Side-chain replacements in a minibinder against a Gordonia MSCRAMM family protein

The binder covered a stretch of β-strands on its target, an MSCRAMM family protein from Gordonia, together with the neighbouring loops. The strands presented mostly small or β-branched side chains, such as alanine, threonine and valine, while the loops supplied a phenylalanine and several acidic residues. All structures and outcomes described here were computed predictions, and none was tested experimentally.

Target sequence: MGTVIVRAVDLQTNTPMSGVGVTLAADDIVKTVNTPASAEMPAGVVSATITAIPDGYDFDRSWIDPSSANLPAGGSALLVVSLAREGQVGAVSITKRDAVTGALLPGARYRVTASHSDQSVILSTSPSGTGSVQLAPGGYTIQEVGAPAGYLLDSTVRFVDVYPSQTRYLELYDSPIEQPVIVRDPHGRVPLTSIPTGRTH

Starting binder, 78 residues: MNKWEKIYMALVTAFLLYRNNLEVQKIILEIWEKELQEFEQIKAEEAGLTEKEYKKLKRQYRHNYRLFKRQYEAAAAQ

Predicted complex (target, then binder):
């Protein structure tokens, strides 16, 4: 036997929350407690499931950590529920740049996928090279699914946590597809035939 | 406690009590699916709940059904 300690916090304020229902299971013992609580459970693997939350919180965006714990005999384990308020949003903002020049790139398309539900939205960079999307708090994956014209797709999966009332800023880069050396901007140096302005790196 | 809340908690408890018996867990999920479908088709007043309570319970009921179904499917695939 050991002691399972169950606590809950408001994710935005990090203050303790009462009245969160959590069901604990170990061996053939199942107990439901309401935070703040302690329960004696069989030693070994203890699982925990949120079964009720207070009014004003979003059940789909609340979680318990850990949801499974090894409980030592004569010891204790702490489980913490993080509660997200209904209607709270944060944001992800992406700035897209050329990996060689640093130039801002419109037309990059990203799939932003919620880790808990696999629901996704598309974020696209505008002519300013930026795009943003408001998201409910929680964990997300971000993956480029459309590269700007003339650029290589970088399908790297990235993970971000979105917090209430905060924007997560990402600066991301694509490499150009085989750049021709014969094209120069007005500041630079040109090939002999294309005229007047070459640019050294 | 409302009878639908009692049914919800009974299904959670039963699923967890039988976590070492996949055949029983499958039956519990089938019952859960049918109870959830019935609950979703009635009005809040018919369930003896306010609209707020009905929406909240429905969300909890559906969420934990999906969670436990995924856990069952992962265990059954081993």

The starting design, which served as the first baseline, met the target mainly through helices 1 and 3. On helix 1, binder Tyr8, Met9, Val12, Thr13, Leu16 and Leu17 lay over a patch that included target Thr23, Ala25, Val30, Thr32 and Thr51. Binder Arg19, in the following loop, reached target Ala25 to Asp27. Helix 3 ran along target Thr49 to Asp55 and gathered several side chains around target Phe59.

(1) The mutant under evaluation combined Leu17 to Phe with Arg59 to His, and it was predicted to bind far more loosely than the baseline. Binder Leu17 had rested against target Asp28 and Val30, while binder Arg59 had lain on target Phe59 and formed a salt bridge with target Glu86. The mutant could not be placed reliably on the target. Histidine is shorter than arginine and mostly uncharged, so loss of the salt bridge was a plausible cause, although the replacements were not separated.

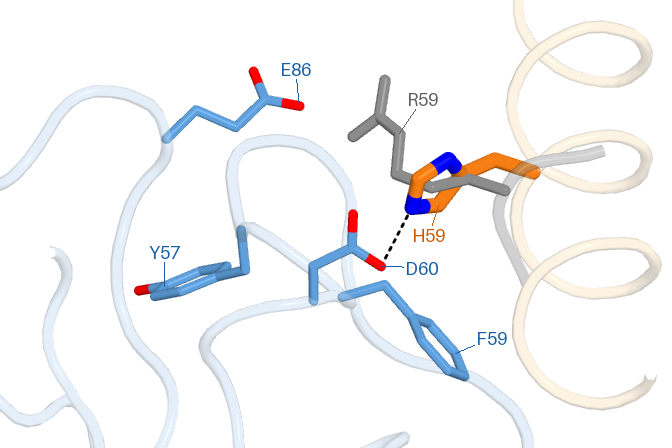
Binder Arg59 to His beside target Tyr57, Phe59, Asp60 and Glu86, with the old side chain in gray, the new one in orange and target residues in blue. In every panel, a dashed line is a polar contact in that particular model; some don't hold up in repeat predictions, and the text doesn't count them.

(2) When Tyr8 to Phe and Leu17 to Ile were applied, predicted binding fell steeply. Binder Tyr8 had packed against target Thr51 and hydrogen-bonded to its backbone, and phenylalanine lacks the hydroxyl for such a bond. Isoleucine branches closer to the main chain than leucine, which could have altered the fit against target Asp28 and Val30. No dependable model of the complex emerged to distinguish these possibilities.

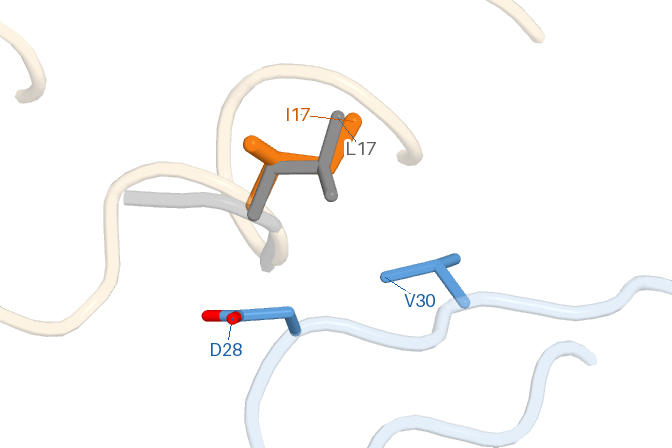
Binder Leu17 to Ile beside target Asp28 and Val30.

(3) For Leu67 to Tyr, the computed verdict was a binder about equivalent to the baseline. Binder Leu67, on helix 3, had only grazed target Thr49, whereas the longer tyrosine reached target His116. The new contact brought no evident benefit, and leucine was retained.

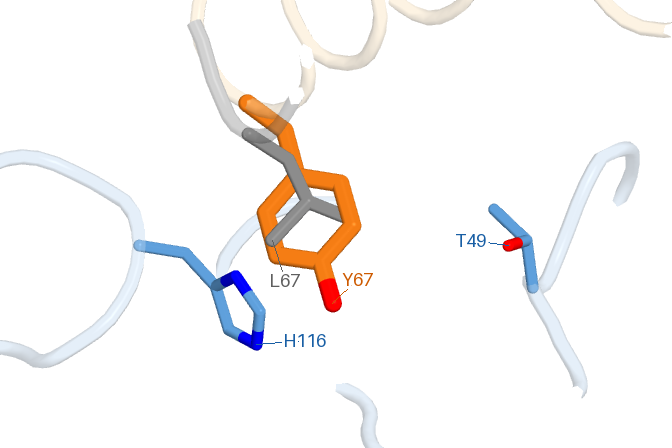
Binder Leu67 to Tyr with target Thr49 and His116.

(4) The mutant carrying Tyr8 to Phe and Asn64 to Gln looked, in prediction, like a worse binder than the baseline. Binder Gln64 preserved the asparagine's hydrogen bond to the backbone of target Ile50 and its contact with target Phe59. Binder Phe8, however, had no lasting hold on the target. Binder Met9 also lost target Thr32, and binder Val12 lost target Thr23 and Thr51. This suggested that the tyrosine hydroxyl helped seat helix 1, though an effect of the longer glutamine could not be excluded.

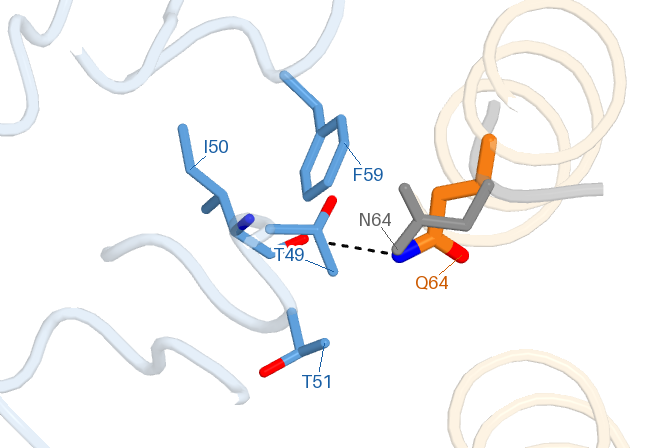
Binder Asn64 to Gln with target Thr49, Ile50, Thr51 and Phe59.

(5) Introducing Gln60 to Met increased the binder's predicted affinity. On helix 3, binder Gln60 had hydrogen-bonded to the backbone of target Thr51 and Ile53 and touched target Phe59. Methionine gave up those bonds, kept the contact with Phe59 and added one with target Ala52. A flexible, nonpolar side chain of moderate size apparently suited this site, perhaps because an amide must shed bound water to enter it. This mutant became the baseline.

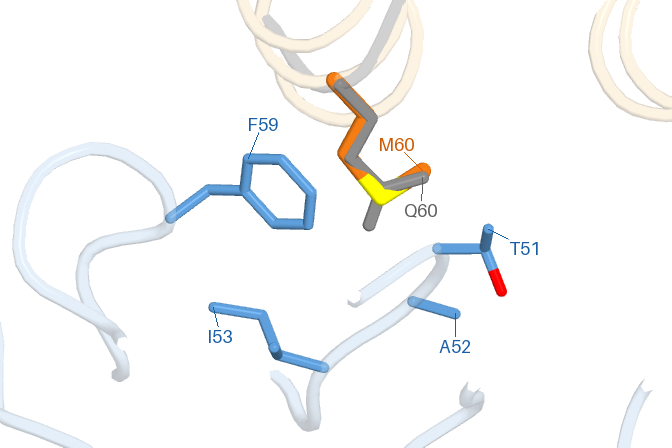
Binder Gln60 to Met with target Thr51, Ala52, Ile53 and Phe59.

(6) Arg19 to Trp was evaluated next, and the result was a far looser predicted binder than the new baseline. Binder Arg19 had extended along target Ala25, Ala26 and Asp27, hydrogen-bonding to the backbone of Ala26 and Asp27. Tryptophan held only Asp27, by packing and a backbone hydrogen bond. Binder Tyr8, Met9 and Val12 also lost their packing against target Thr51, Thr32 and Thr23, respectively, as though the rigid indole had displaced helix 1.

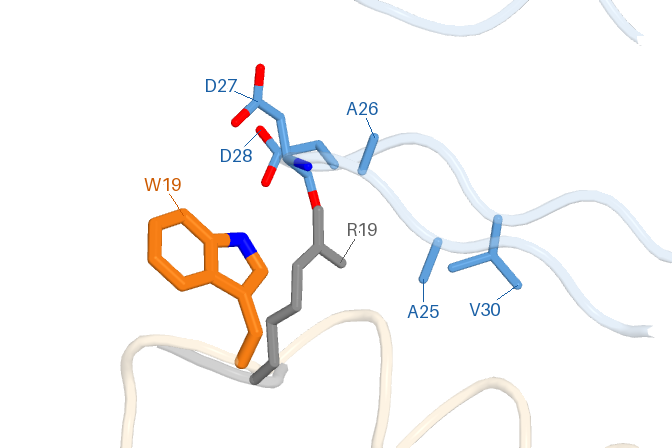
Binder Arg19 to Trp with target Ala25, Ala26, Asp27, Asp28 and Val30.

(7) With Lys52 to Arg and Met60 to Trp applied, modelled binding went down. Binder Arg52 kept the lysine's packing and salt bridge with target Asp55, and binder Trp60 still lay against target Ala52 and Phe59. The losses were elsewhere: binder Leu16 left target Ala25, binder Lys56 lost its hydrogen bond to the backbone of target Ile53, and binder Arg59 no longer packed against target Asp60. The bulky tryptophan may have shifted the binder, but its effect was not isolated.

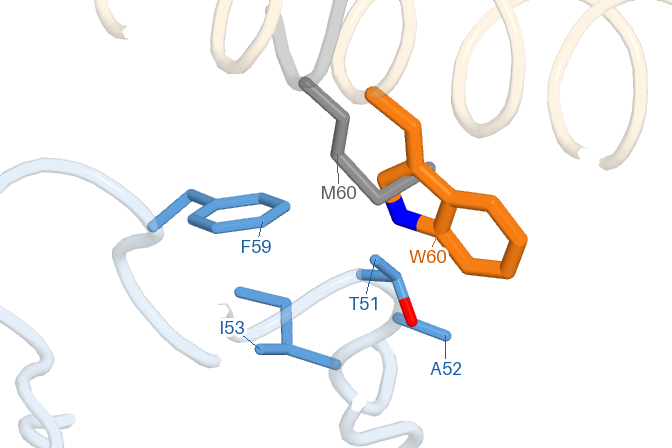
Binder Met60 to Trp with target Thr51, Ala52, Ile53 and Phe59.

(8) For Arg19 to Gln together with Lys56 to Arg, the predicted verdict was a severely impaired binder. Binder Gln19 kept a hydrogen bond to the backbone of target Asp27 but none of the packing along target Ala25 to Asp27. Binder Arg56 retained the salt bridge with target Asp55 and leaned on that residue, but lacked the lysine's bond to the backbone of target Ile53. Either loss could have mattered.

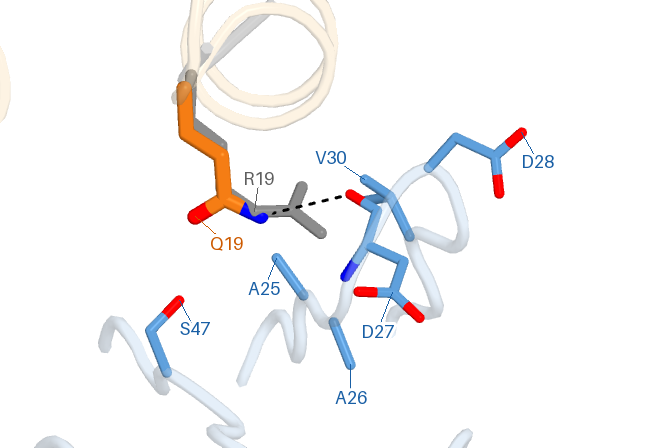
Binder Arg19 to Gln with target Ala25 to Asp28, Val30 and Ser47.

(9) The mutant with Tyr8 to His and Val12 to Thr appeared, as modelled, to be a much worse binder than the baseline, and its position on the target was uncertain. Binder Tyr8 and Val12 had both touched target Thr51, with Val12 also covering target Thr23. Histidine may have been too short to reproduce the tyrosine's backbone hydrogen bond, while threonine put a hydroxyl where a methyl group had been.

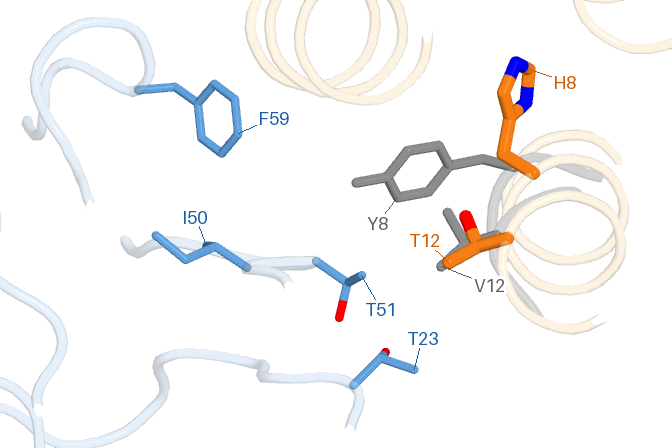
Binder Tyr8 to His and Val12 to Thr with target Thr23, Ile50, Thr51 and Phe59.

(10) Introducing Lys56 to Glu greatly decreased predicted affinity and left no trustworthy bound arrangement. Binder Lys56 had paired with target Asp55 and donated a hydrogen bond to the backbone of target Ile53. Glutamate can do neither, and its negative charge was probably repelled by this acidic loop.

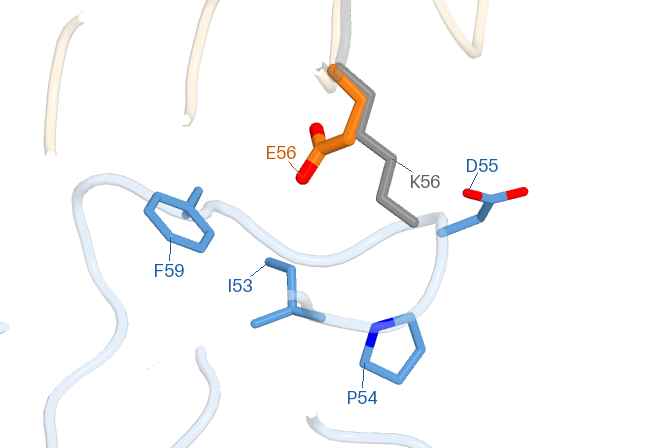
Binder Lys56 to Glu, overlaid on the baseline pose, with target Ile53, Pro54, Asp55 and Phe59.

(11) Evaluation of His63 to Met with Phe68 to Leu gave a far looser predicted binder than the baseline. Binder His63 had touched target Phe59 and hydrogen-bonded to target Asp60, and binder Phe68 had covered target Thr49. Methionine cannot donate that bond, and leucine offers less surface than a phenyl ring. Without a reliable complex, neither change could be singled out.

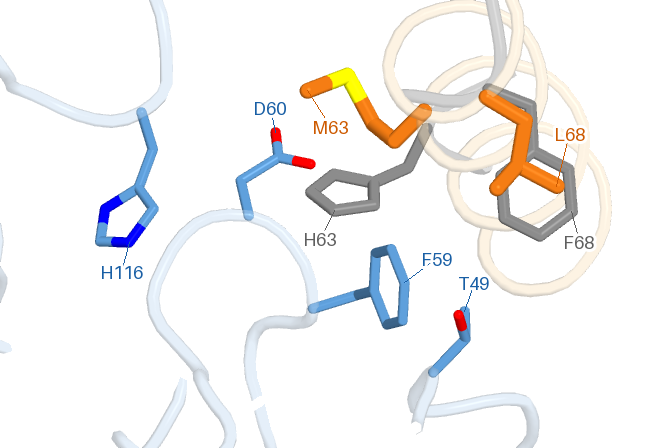
Binder His63 to Met and Phe68 to Leu with target Thr49, Phe59, Asp60 and His116.

(12) When Tyr8 to Phe and Arg70 to His were applied, computed binding dropped sharply, and no well-defined binding mode remained. In the baseline, binder Tyr8 and Arg70 had hydrogen-bonded to the backbone of target Thr51 and His116, respectively, and both bonds were presumably at risk. Every mutant lacking Tyr8 had fared worse, which pointed to a role for that tyrosine, although each also carried another replacement.

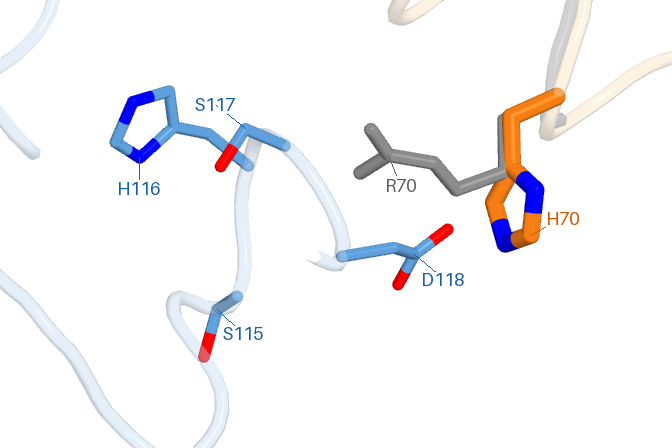
Binder Arg70 to His, overlaid on the baseline pose, with target Ser115, His116, Ser117 and Asp118.

(13) For Glu30 to Lys with Tyr61 to Met, the computed verdict was an improved binder. Neither binder position, on helices 2 and 3 respectively, made persistent contact with the target before or after, and binder Arg59 lost its packing against target Phe59. The contacts therefore did not explain the gain. A more positive charge facing an acidic target, or altered packing within the binder, might have contributed. Both replacements were carried into the baseline.

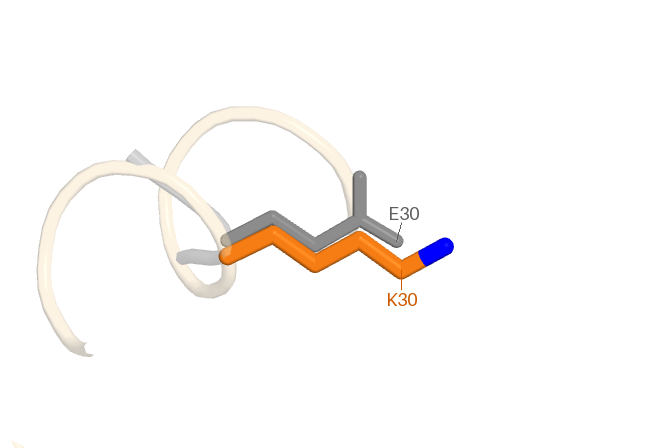
Binder Glu30 to Lys, with no target residue near enough to be drawn.

(14) The mutant with Lys6 to Gln and Leu17 to Tyr looked neither better nor worse than this baseline in predicted binding. Binder position 6 had no stable target contact with either side chain, and binder Tyr17 rested on target Asp28 and Val30 as leucine had. Neither replacement was kept.

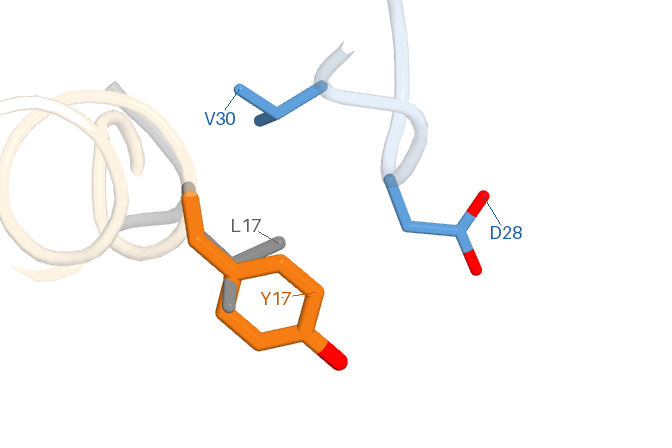
Binder Leu17 to Tyr beside target Asp28 and Val30.

(15) Introducing Leu17 to Tyr alone left predicted affinity essentially unchanged, and the baseline stood. The tyrosine again met target Asp28 and Val30, so this site seemed to accept an aromatic ring without rewarding it. In hindsight, Arg59 to His became the likelier cause of the loss in mutant 1, although both the ring and the baseline had differed there.

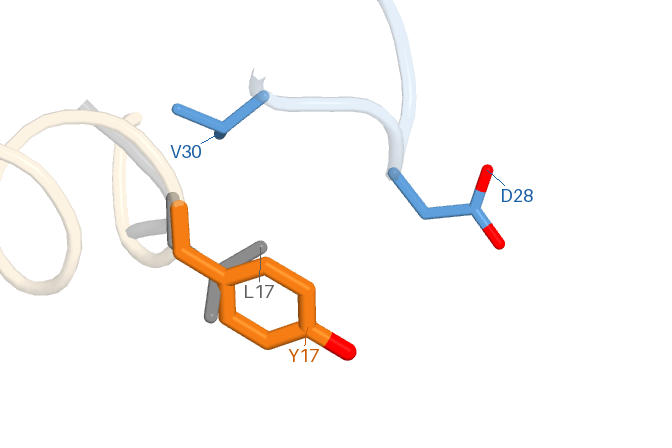
The single binder replacement Leu17 to Tyr with target Asp28 and Val30.

(16) The replacement evaluated was Glu33 to Lys, and the mutant was predicted to bind about as tightly as the baseline. Neither side chain at this position on binder helix 2 engaged the target consistently, and glutamate was retained. Added positive charge was evidently not sufficient in itself.

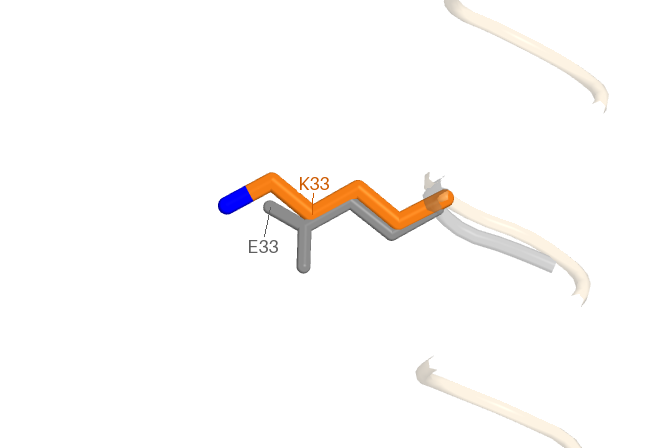
Binder Glu33 to Lys, with no target residue close enough to be shown.

(17) When Arg19 to Tyr was applied, predicted binding fell far below the baseline. Binder Tyr19 touched only target Asp27, losing the arginine's hydrogen bond to that residue's backbone and its packing against target Ala25 and Ala26. Like tryptophan and glutamine, tyrosine apparently could not match arginine's combination of reach, flexibility and positive charge beside this acidic loop.

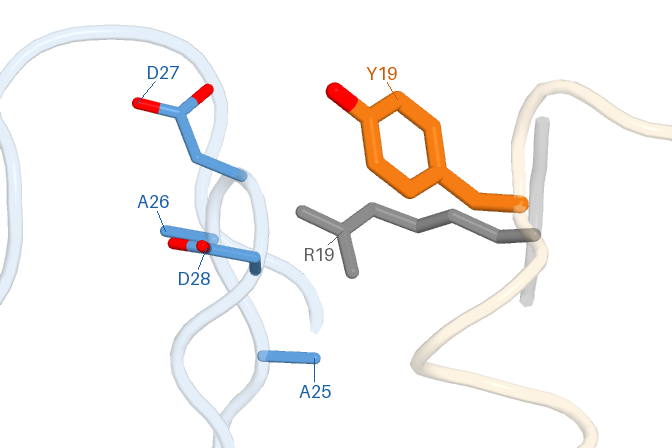
Binder Arg19 to Tyr with target Ala25, Ala26, Asp27 and Asp28.

The best design overall was mutant 13, which differed from the start by Glu30 to Lys, Gln60 to Met and Tyr61 to Met. It was predicted to bind far better than the starting design, and its interface was modelled with confidence.

Final binder: MNKWEKIYMALVTAFLLYRNNLEVQKIILKIWEKELQEFEQIKAEEAGLTEKEYKKLKRMMRHNYRLFKRQYEAAAAQ

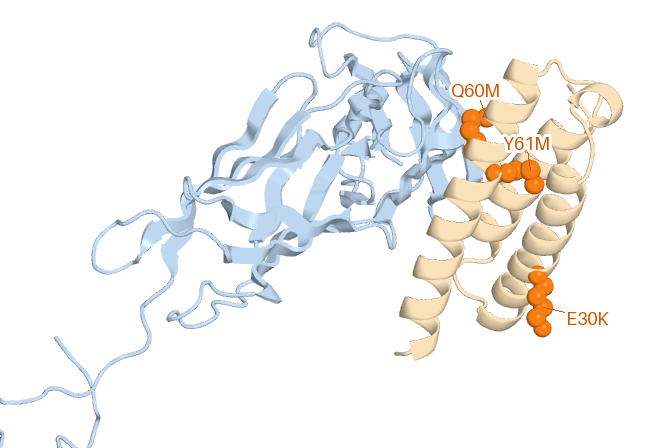
The whole final complex, with the target in pale blue, the binder in pale orange and the side chains that differ from the start as orange spheres.

On helix 1, the predictions favored binder Tyr8 bonded to the backbone of target Thr51, with Met9, Val12, Thr13 and Leu16 covering the target's small strand residues, although none of these was varied alone. Binder position 17 accepted leucine or tyrosine. Position 19 called for arginine, lying along target Ala25 to Asp27 and bonding to the backbone there.

On helix 3, the favored design set positive side chains against the acidic loops: binder Lys52 and Lys56 paired with target Asp55, and binder Arg59 with target Asp58, Asp60 and Glu86. Methionine was preferred to glutamine at binder position 60, against target Ala52 and Phe59. Binder His63 and Asn64 flanked target Phe59 while hydrogen-bonding to target Asp60 and the Ile50 backbone, respectively, and binder Phe68 covered target Thr49. Binder Lys30 and Met61 were favored as a pair, despite making no sustained contact.

The predictions argued most directly against an acidic residue at binder position 56 and an aromatic one at position 19. On the weaker evidence of paired replacements, they also discouraged replacing binder Tyr8, placing tryptophan at position 60, and giving up the polar contacts of binder Arg59 or His63.